# Interface mutations in a nanobody designed against a YcgL domain-containing protein

Target, a YcgL domain-containing protein from Gammaproteobacteria: MNCYVYKGAKKDDYYLFLPDEFEESAPPAALPEVILQLLGELSLVVEVELTADRKLPQADVSQVIGDIQSQGFYLQMPKKDMRAEEAQYFN

Starting nanobody, numbered sequentially along the chain: QVQLVESGGGLVQAGDSLRLSCAASGRTFSIKLMAWFRQAPGKEREFVAAINWSGGSTYYADSVRGRFTISKDNAKNTVNLRMNSLKSEDTAIYYCAAITFNINNLSVIEELMQYWGQGTQVTVSS

Backbone model:
């Protein structure tokens, strides 16, 4: 499957994987507004082809494909931005 | 369109137990994760616990691990927080929150929550 990887102006190391190019004037209906608010203005980083055998640096490709197919996007977040502990909880 | 309503808050003494409930209504079939956050006076709102709707995986803040238990009732679209061995530091407004999309890296952050309840006060006296 082909996908488009975006970064947002508000968050370093957050990446948004979409099945189609993002059009600011017509955001995908499946993309929750909270994601757009979190990321701010999106800039295309890369277009990639995802196959079951593709290796991604910080993601399991099967999870990325599954999320894109089921919900229309995949959000990659750095581990350090978990707000679960007074410093870092989910590790 | 999901509405969340918390209940079960109150005044208790240190060492007591308390059970909070969060009832979801509306388009509840879309819910993928529910979580509890809390805000103590003069502090930022902080994560407490979360549960994935599919598979039932649970996550806890270190400050409550071993004392608090999150659980869900699929039939009633309800999430419960059982709070044991309460301390004065647990005094806060407790908020239920939900999202309708997957977060596969298991990160739960306040900015991703789509729906929030109004909160229920828990006060732990010494």
């Amino acid at each position: 499957m082909n996908c488009y990887v975006y970064k947002g102006a508000k968050k370093d190391d957050y990446y948004l994987f979409l099945p189609d190019e993002f059009e600011e004037s017509a955001p995908p209906a499946a993309l929750p507004e909270v994601i757009l608010q979190l990321l701010g203005e999106l800039s295309l980083v890369v277009e990639v082809e995802l196959t079951a055998d593709r290796k991604l640096p910080q993601a399991d490709v099967s999870q990325v494909i599954g999320d894109i197919q089921s919900q229309g996007f995949y959000l990659q977040m750095p581990k350090k931005d978990m707000r679960a502990e007074e410093a870092q909880y989910f590790n | 369109q999901v509405q969340l309503v918390e209940s079960g808050g109150g005044l208790v003494q240190a060492g007591d137990s308390l059970r909070l409930s969060c009832a979801a209504s509306g388009r509840t079939f879309s819910i993928k994760l529910m979580a509890w956050f809390r805000q103590a006076p003069g502090k930022e709102r902080e994560f407490v616990a979360a549960i994935n709707w599919s598979g039932g995986s649970t996550y806890y803040a270190d400050s409550v691990r071993g004392r608090f238990t999150i659980s869900k009732d699929n039939a009633k679209n309800t999430v419960n927080l059982r709070m044991n061995s309460l301390k004065s530091e647990d005094t806060a407004i407790y908020y239920c929150a939900a999202i309708t999309f997957n977060i596969n890296n298991l990160s739960v952050i306040e900015e991703l929550m789509q729906y929030w309840g109004q909160g229920t006060q828990v006060t732990v006296s010494s």

All structures and binding changes were predicted by a computational model, and none was measured.

## 1. V108G and E110R

Neither Val108 nor Glu110, in the binder's CDR3 loop, made a steady contact with the target. Together, V108G and E110R left predicted binding about the same and were not kept. The pose shifted, but Gly108 only grazed target Tyr14 and Arg110 found no partner, which may explain the indifference.

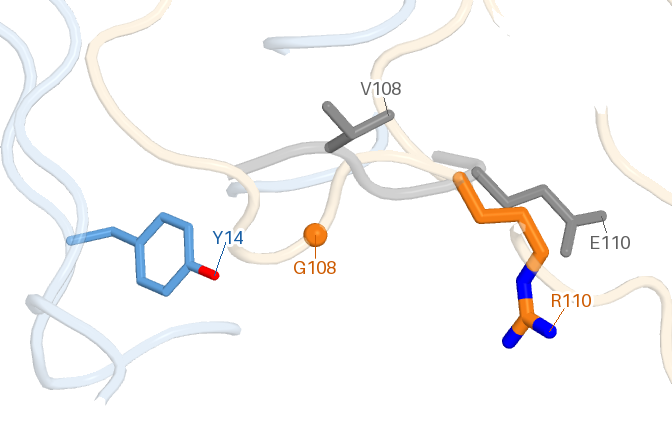
V108G and E110R beside target Tyr14, with the old binder overlaid on the new pose, old side chains in gray, new ones in orange and target residues in blue. In every panel, a dashed line is a polar contact in that particular model; the text follows the consensus of the predictions, so the two can differ.

## 2. Y59A and N105S

Binder Tyr59, in CDR2, rested against target Phe90, while Asn105, in CDR3, touched target Met77 and hydrogen-bonded to its backbone. With Y59A and N105S, the modelled interaction gained strength, and both mutations were carried forward. Ala59 had no steady partner, Ser105 brushed target Glu85, and binder Ile109 reached Met77 in a shifted pose. The smaller side chains may have allowed a better fit, although neither could be credited alone.

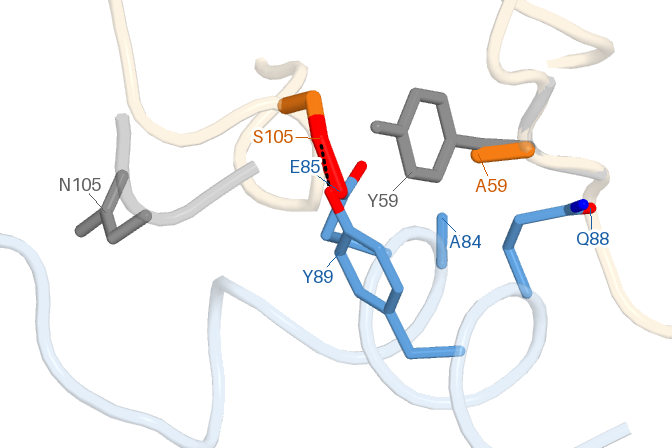
Y59A and N105S with target Ala84, Glu85, Gln88 and Tyr89, the old binder overlaid on the new pose.

## 3. A59V and F101L

Binder Ala59 lacked a steady contact, whereas Phe101, in CDR3, lay against a hydrophobic patch formed by target Pro32, Val34, Ile35 and Phe73. The A59V and F101L variant showed far poorer predicted binding and was dropped. No reliable pose emerged, so contacts could not explain the loss.

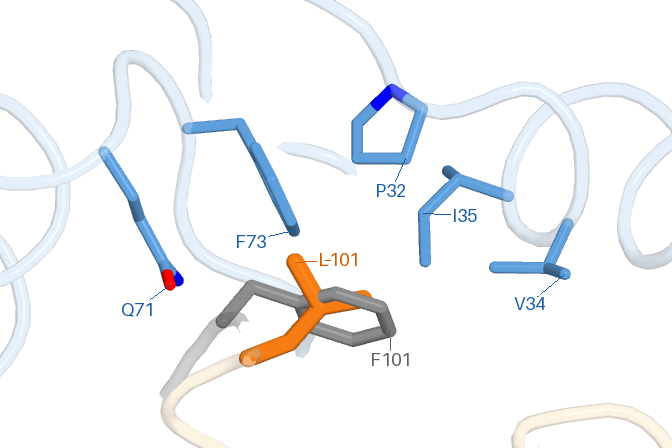
F101L with target Pro32, Val34, Ile35 and Phe73.

## 4. F101Y and N102D

Binder Phe101 covered the hydrophobic patch, and its neighbor Asn102 made a backbone hydrogen bond to target Gln71. Against F101Y and N102D, the running best was predicted to remain the better binder and was retained. Both new residues preserved those contacts, but the pose shifted and other CDR3 residues lost packing against target Leu38 and Met77. A hydroxyl near the nonpolar patch, or a carboxylate near target Asp67, could have been responsible.

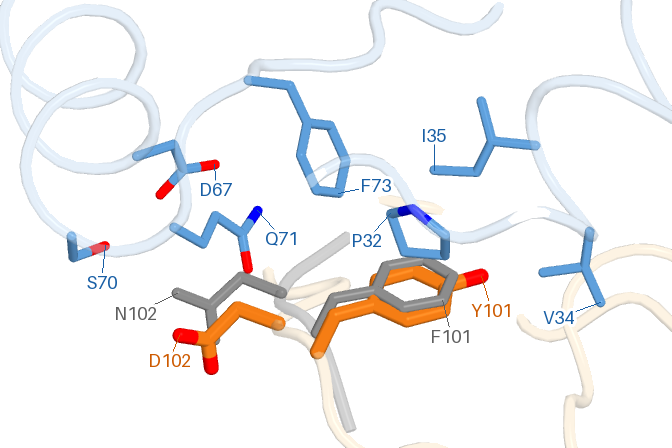
F101Y and N102D with target Pro32, Val34, Ile35, Asp67, Gln71 and Phe73.

## 5. F101L and L106R

In CDR3, Phe101 occupied the same patch and Leu106 touched target Ala84 and Glu86. In this binder, F101L and L106R greatly reduced predicted binding and were discarded. Leu101 lost target Val34, and Arg106 lay against target Met82 in an altered pose. Removal of the aromatic ring was a plausible cause, but its effect could not be separated from that of the added charge.

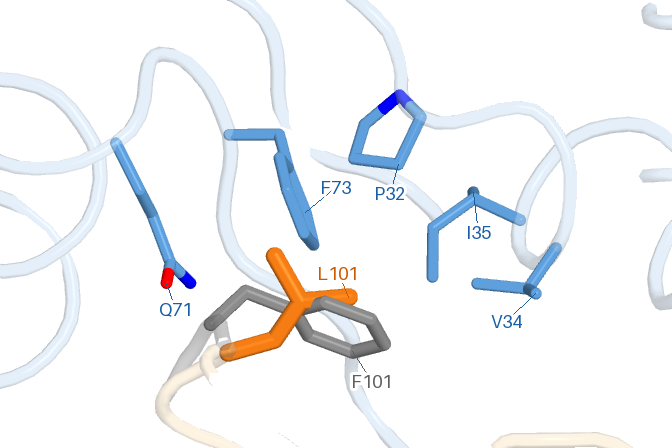
F101L beside target Pro32, Val34, Ile35 and Phe73.

## 6. F101W

F101W enlarged the binder's ring on the hydrophobic patch. The modelled interaction kept roughly the strength of the running best, and Phe101 stayed. Trp101 gave up target Val34 but reached target Leu75, suggesting that the patch could accommodate a larger aromatic group without rewarding it.

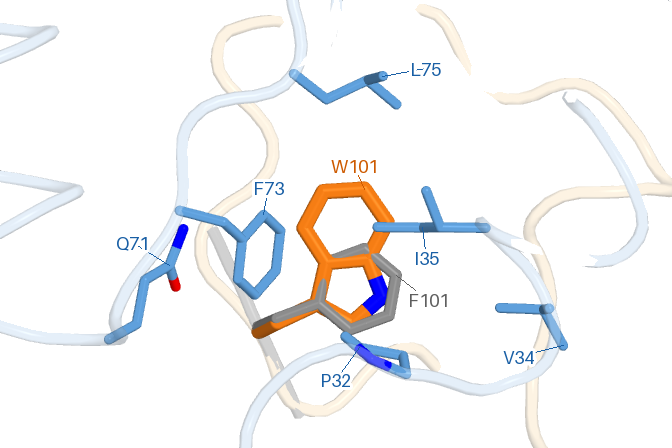
F101W with target Pro32, Val34, Ile35, Phe73 and Leu75.

## 7. S107A

Binder Ser107, in CDR3, sat against target Met77. The S107A variant showed essentially unchanged predicted binding and was not adopted. Ala107 touched target Met77 and Met82, so the serine hydroxyl appeared dispensable.

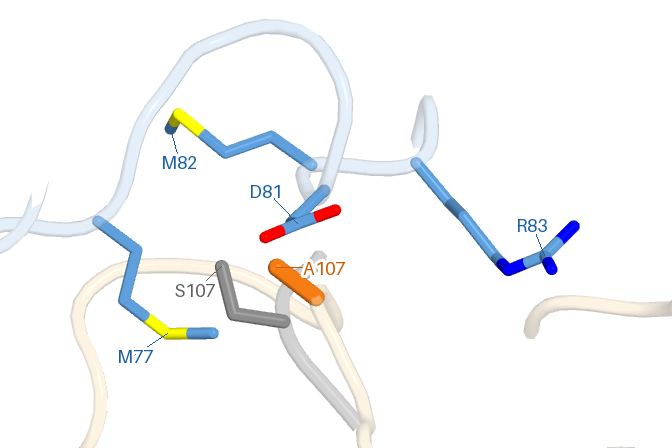
S107A with target Met77, Asp81, Met82 and Arg83.

## 8. S107D

S107D placed a negative charge where binder Ser107 met target Met77. The variant was predicted to outperform the running best and replaced it. Asp107 itself only grazed Met77, but in the shifted pose binder Ile103 and Ser105 packed against that methionine, while Ile109 and Leu112 lost some hydrophobic contacts. The gain may have come from this resettling of CDR3, since the aspartate's own contacts did not explain it.

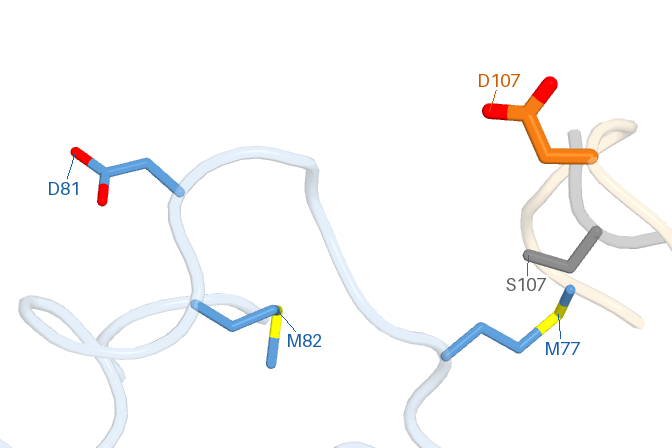
S107D with target Met77, Asp81 and Met82.

## 9. N102Y and N104L

Binder Asn102 now hydrogen-bonded to target Asp67, Ser70 and Gln71, and binder Asn104 to target Tyr74 and the Leu75 backbone. Together, N102Y and N104L sharply reduced predicted binding and were dropped. Of those bonds, only the backbone bond to Gln71 survived. Losing this polar network in CDR3 probably outweighed new packing elsewhere against target Tyr89.

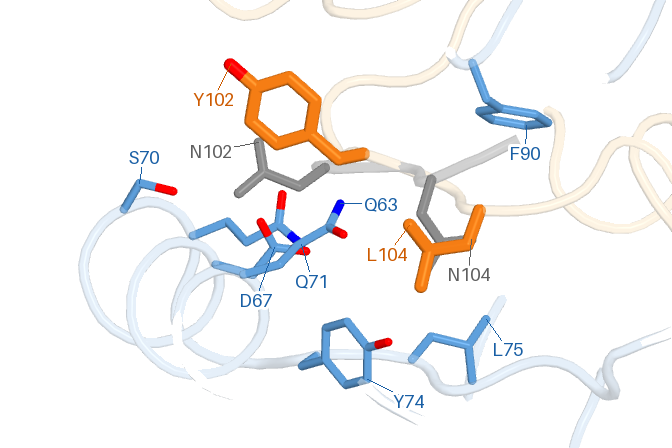
N102Y and N104L with target Asp67, Ser70, Gln71, Tyr74 and Leu75, the old binder overlaid on the new pose.

## 10. F101L

Binder Phe101 still contacted target Pro32, Val34, Ile35 and Phe73. With F101L alone, the modelled interaction lost much of its strength against the running best, and Phe101 was retained. Leu101 no longer reached Val34, but tryptophan had lost that contact without penalty. The likelier explanation was that this patch favored a broad aromatic face, which the smaller, branched leucine could not supply.

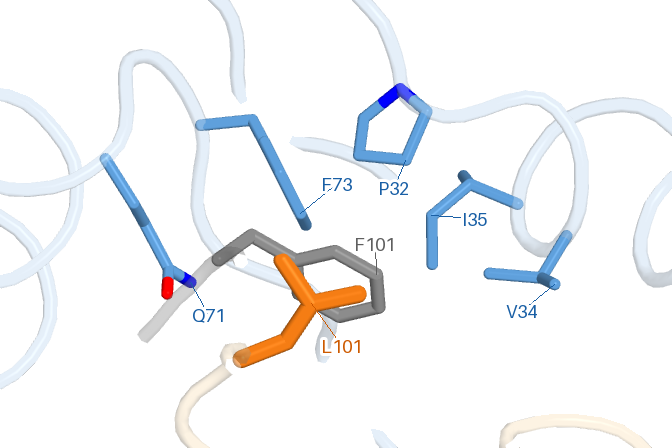
F101L against target Pro32, Val34, Ile35 and Phe73.

## 11. N104E

Binder Asn104 was hydrogen-bonded to target Tyr74 and the Leu75 backbone. The N104E variant showed about the same predicted binding and was not kept. Glu104 preserved the Tyr74 bond, bonded to the backbone of target Met77 and touched target Gln76, apparently trading one set of polar contacts for a comparable one.

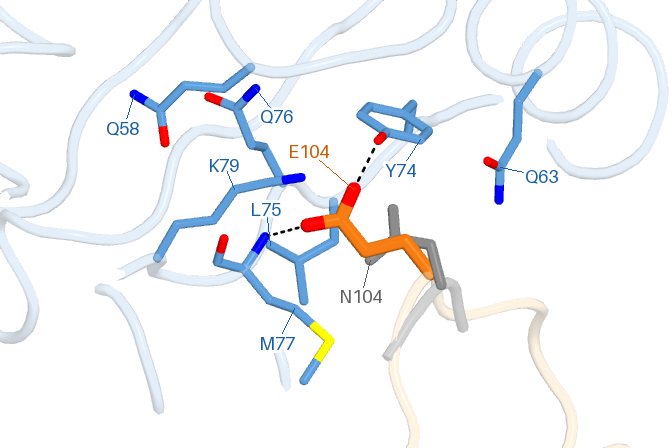
N104E with target Tyr74, Leu75, Gln76 and Met77.

## 12. G55S and N104H

Binder Gly55, in CDR2, had no steady partner, while Asn104 engaged target Tyr74 and Leu75. With G55S and N104H, the running best was outperformed in the prediction, and both mutations were carried forward. His104 packed against target Gln63 and Tyr74 and hydrogen-bonded to Asp67, and binder Leu33, Asn52 and Ala59 closed on target Tyr89. An imidazole can both pack and donate a hydrogen bond, which may have suited this site. Ser55 made no steady contact, but an indirect contribution could not be excluded.

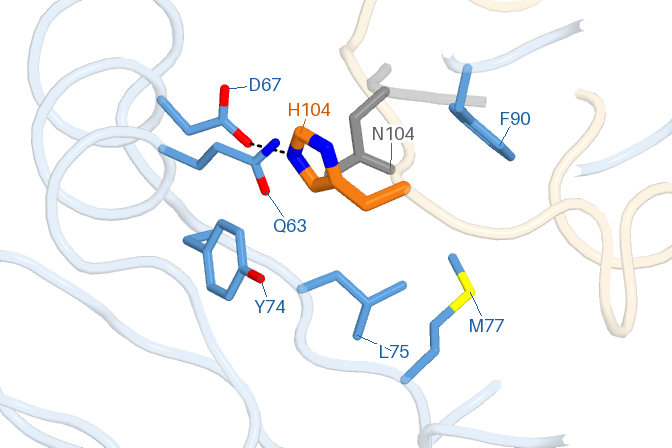
N104H with target Gln63, Asp67, Tyr74 and Leu75.

## 13. N102S and M113W

In CDR3, Asn102 hydrogen-bonded to target Asp67 and Gln71, and Met113 brushed target Val34. In this binder, N102S and M113W reduced predicted binding and were discarded. Ser102 kept only the backbone bond to Gln71, Trp113 still just grazed Val34, and the shifted pose lost packing against target Tyr89. Serine may have been too short to reach Asp67, though the bulky tryptophan could also have contributed.

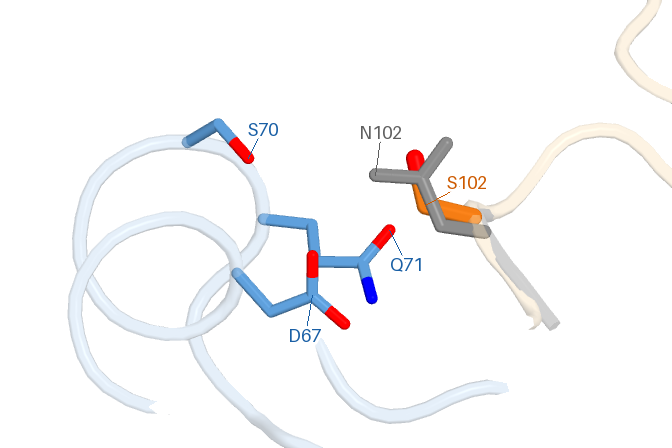
N102S with target Asp67, Ser70 and Gln71.

## 14. L33F and D107W

Binder Leu33, in CDR1, lay against target Tyr89, and Asp107 by now formed a hydrogen bond to target Tyr14 and a salt bridge with target Lys80. The modelled interaction of the L33F and D107W variant was far weaker than that of the running best, which stood. Phe33 had no steady contact, CDR2 came away from Tyr89, and Trp107 moved to target Asp81, Met82 and Ala84. Either the disrupted packing or the lost charge pair could have accounted for the decline.

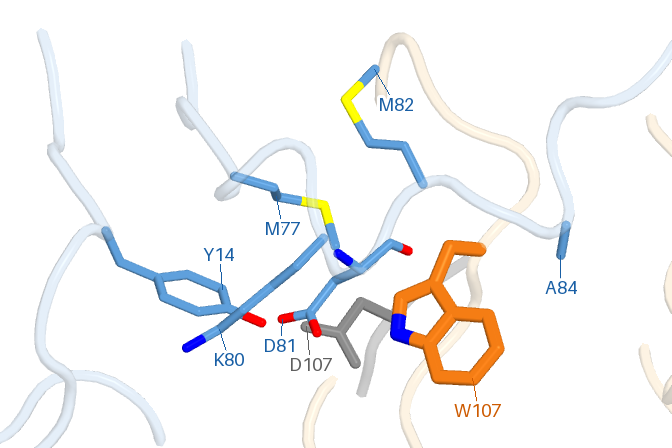
D107W with target Tyr14, Lys80, Asp81, Met82 and Ala84.

## 15. S57N and L106V

Binder Ser57, in CDR2, touched target Tyr89, while Leu106 packed against target Glu86, Tyr89 and Phe90 and made a backbone hydrogen bond to Glu86. The S57N and L106V variant showed much poorer predicted binding and was dropped. Asn57 bonded to the backbone of target Gln88, but Val106 only skimmed target Met82 and Glu86. Both positions had left Tyr89, suggesting a loosened hold on the target's C-terminal helix.

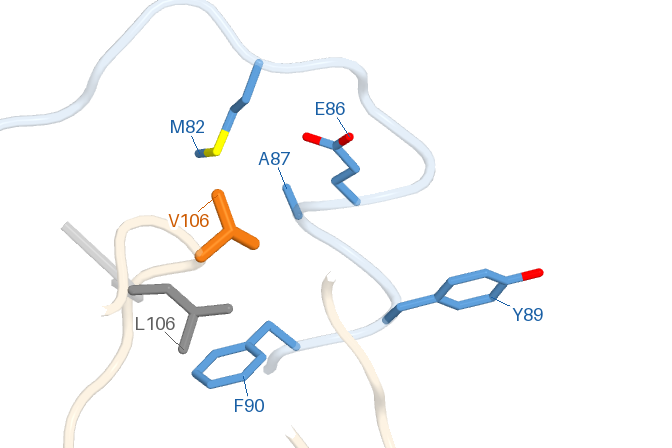
L106V with target Met82, Glu86, Tyr89 and Phe90.

## 16. L33T

L33T put a shorter, more polar side chain where binder Leu33 met target Tyr89. The running best was predicted to be by far the better binder and was retained. Thr33 made no steady contact, and binder Asn52, Ser57 and Ala59 also lost Tyr89 as the pose shifted. Leu33 therefore appeared to anchor the cluster around that ring.

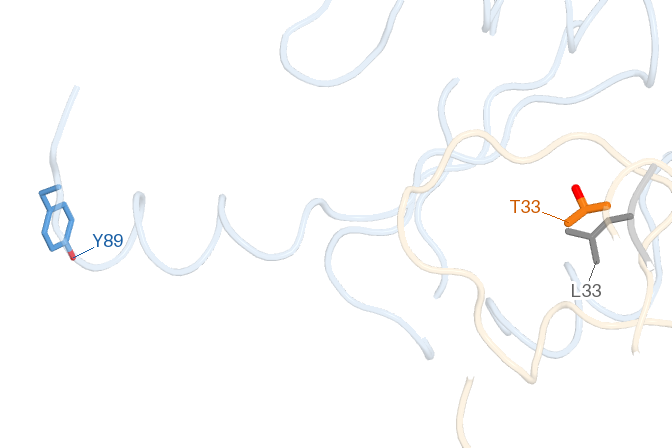
L33T with target Tyr89.

## 17. L33N and D107S

Binder Leu33 contacted target Tyr89, and Asp107 engaged target Tyr14 and Lys80. Together, L33N and D107S greatly reduced predicted binding and were not kept. Neither new residue found a steady partner in the shifted pose. The result was consistent with a need for leucine at position 33 and with the earlier advantage of aspartate over serine at 107, although their shares were unresolved.

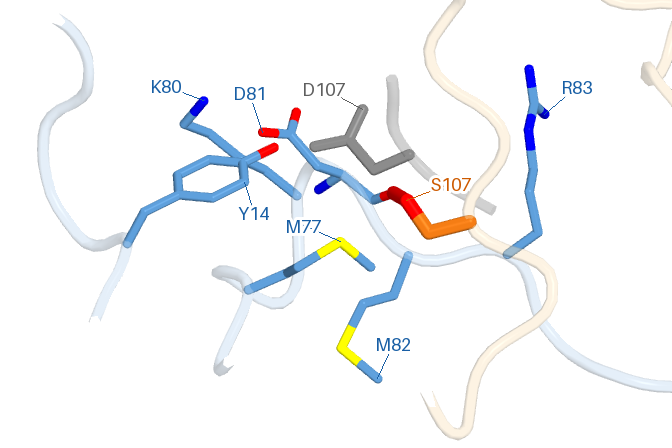
D107S with target Tyr14, Met77 and Lys80.

## Final design and target preferences

The overall best design came from trial 12 and carried G55S, Y59A, N104H, N105S and S107D. It was predicted to bind far better than the starting nanobody, with a confidently modelled interface.

Final sequence: QVQLVESGGGLVQAGDSLRLSCAASGRTFSIKLMAWFRQAPGKEREFVAAINWSSGSTAYADSVRGRFTISKDNAKNTVNLRMNSLKSEDTAIYYCAAITFNIHSLDVIEELMQYWGQGTQVTVSS

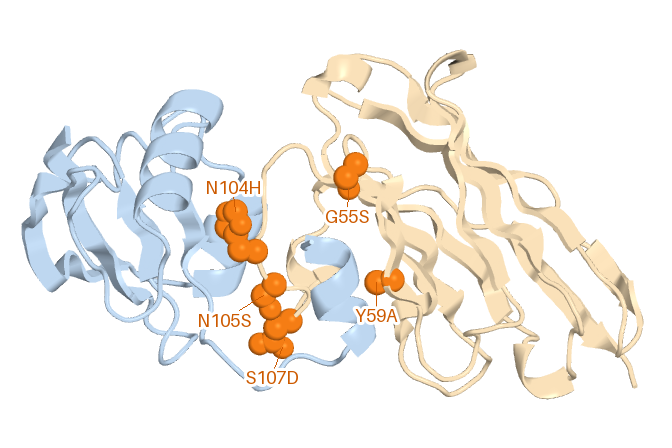
The final complex, with the target in pale blue, the binder in pale orange and side chains differing from the start as orange spheres.

The predictions favored two hydrophobic anchors. One was an aromatic residue at binder position 101, phenylalanine or tryptophan, on the patch around target Pro32, Ile35 and Phe73. The other surrounded target Tyr89 with binder Leu33, Leu106 and the compact CDR2 residues Asn52, Ser57 and Ala59. They also favored aspartate at binder position 107, facing target Tyr14 and Lys80, and hydrogen-bonding side chains at 102 and 104, with asparagine and histidine both reaching target Asp67 in the best design.

The clearest substitutions to avoid, each predicted to be very costly alone, were leucine at binder position 101 and threonine at 33. With less certainty, because the mutations came in pairs, the predictions also disfavored phenylalanine or asparagine at 33, replacing Asn102 or Leu106, a nonpolar side chain at 104, and a bulky aromatic in place of Asp107.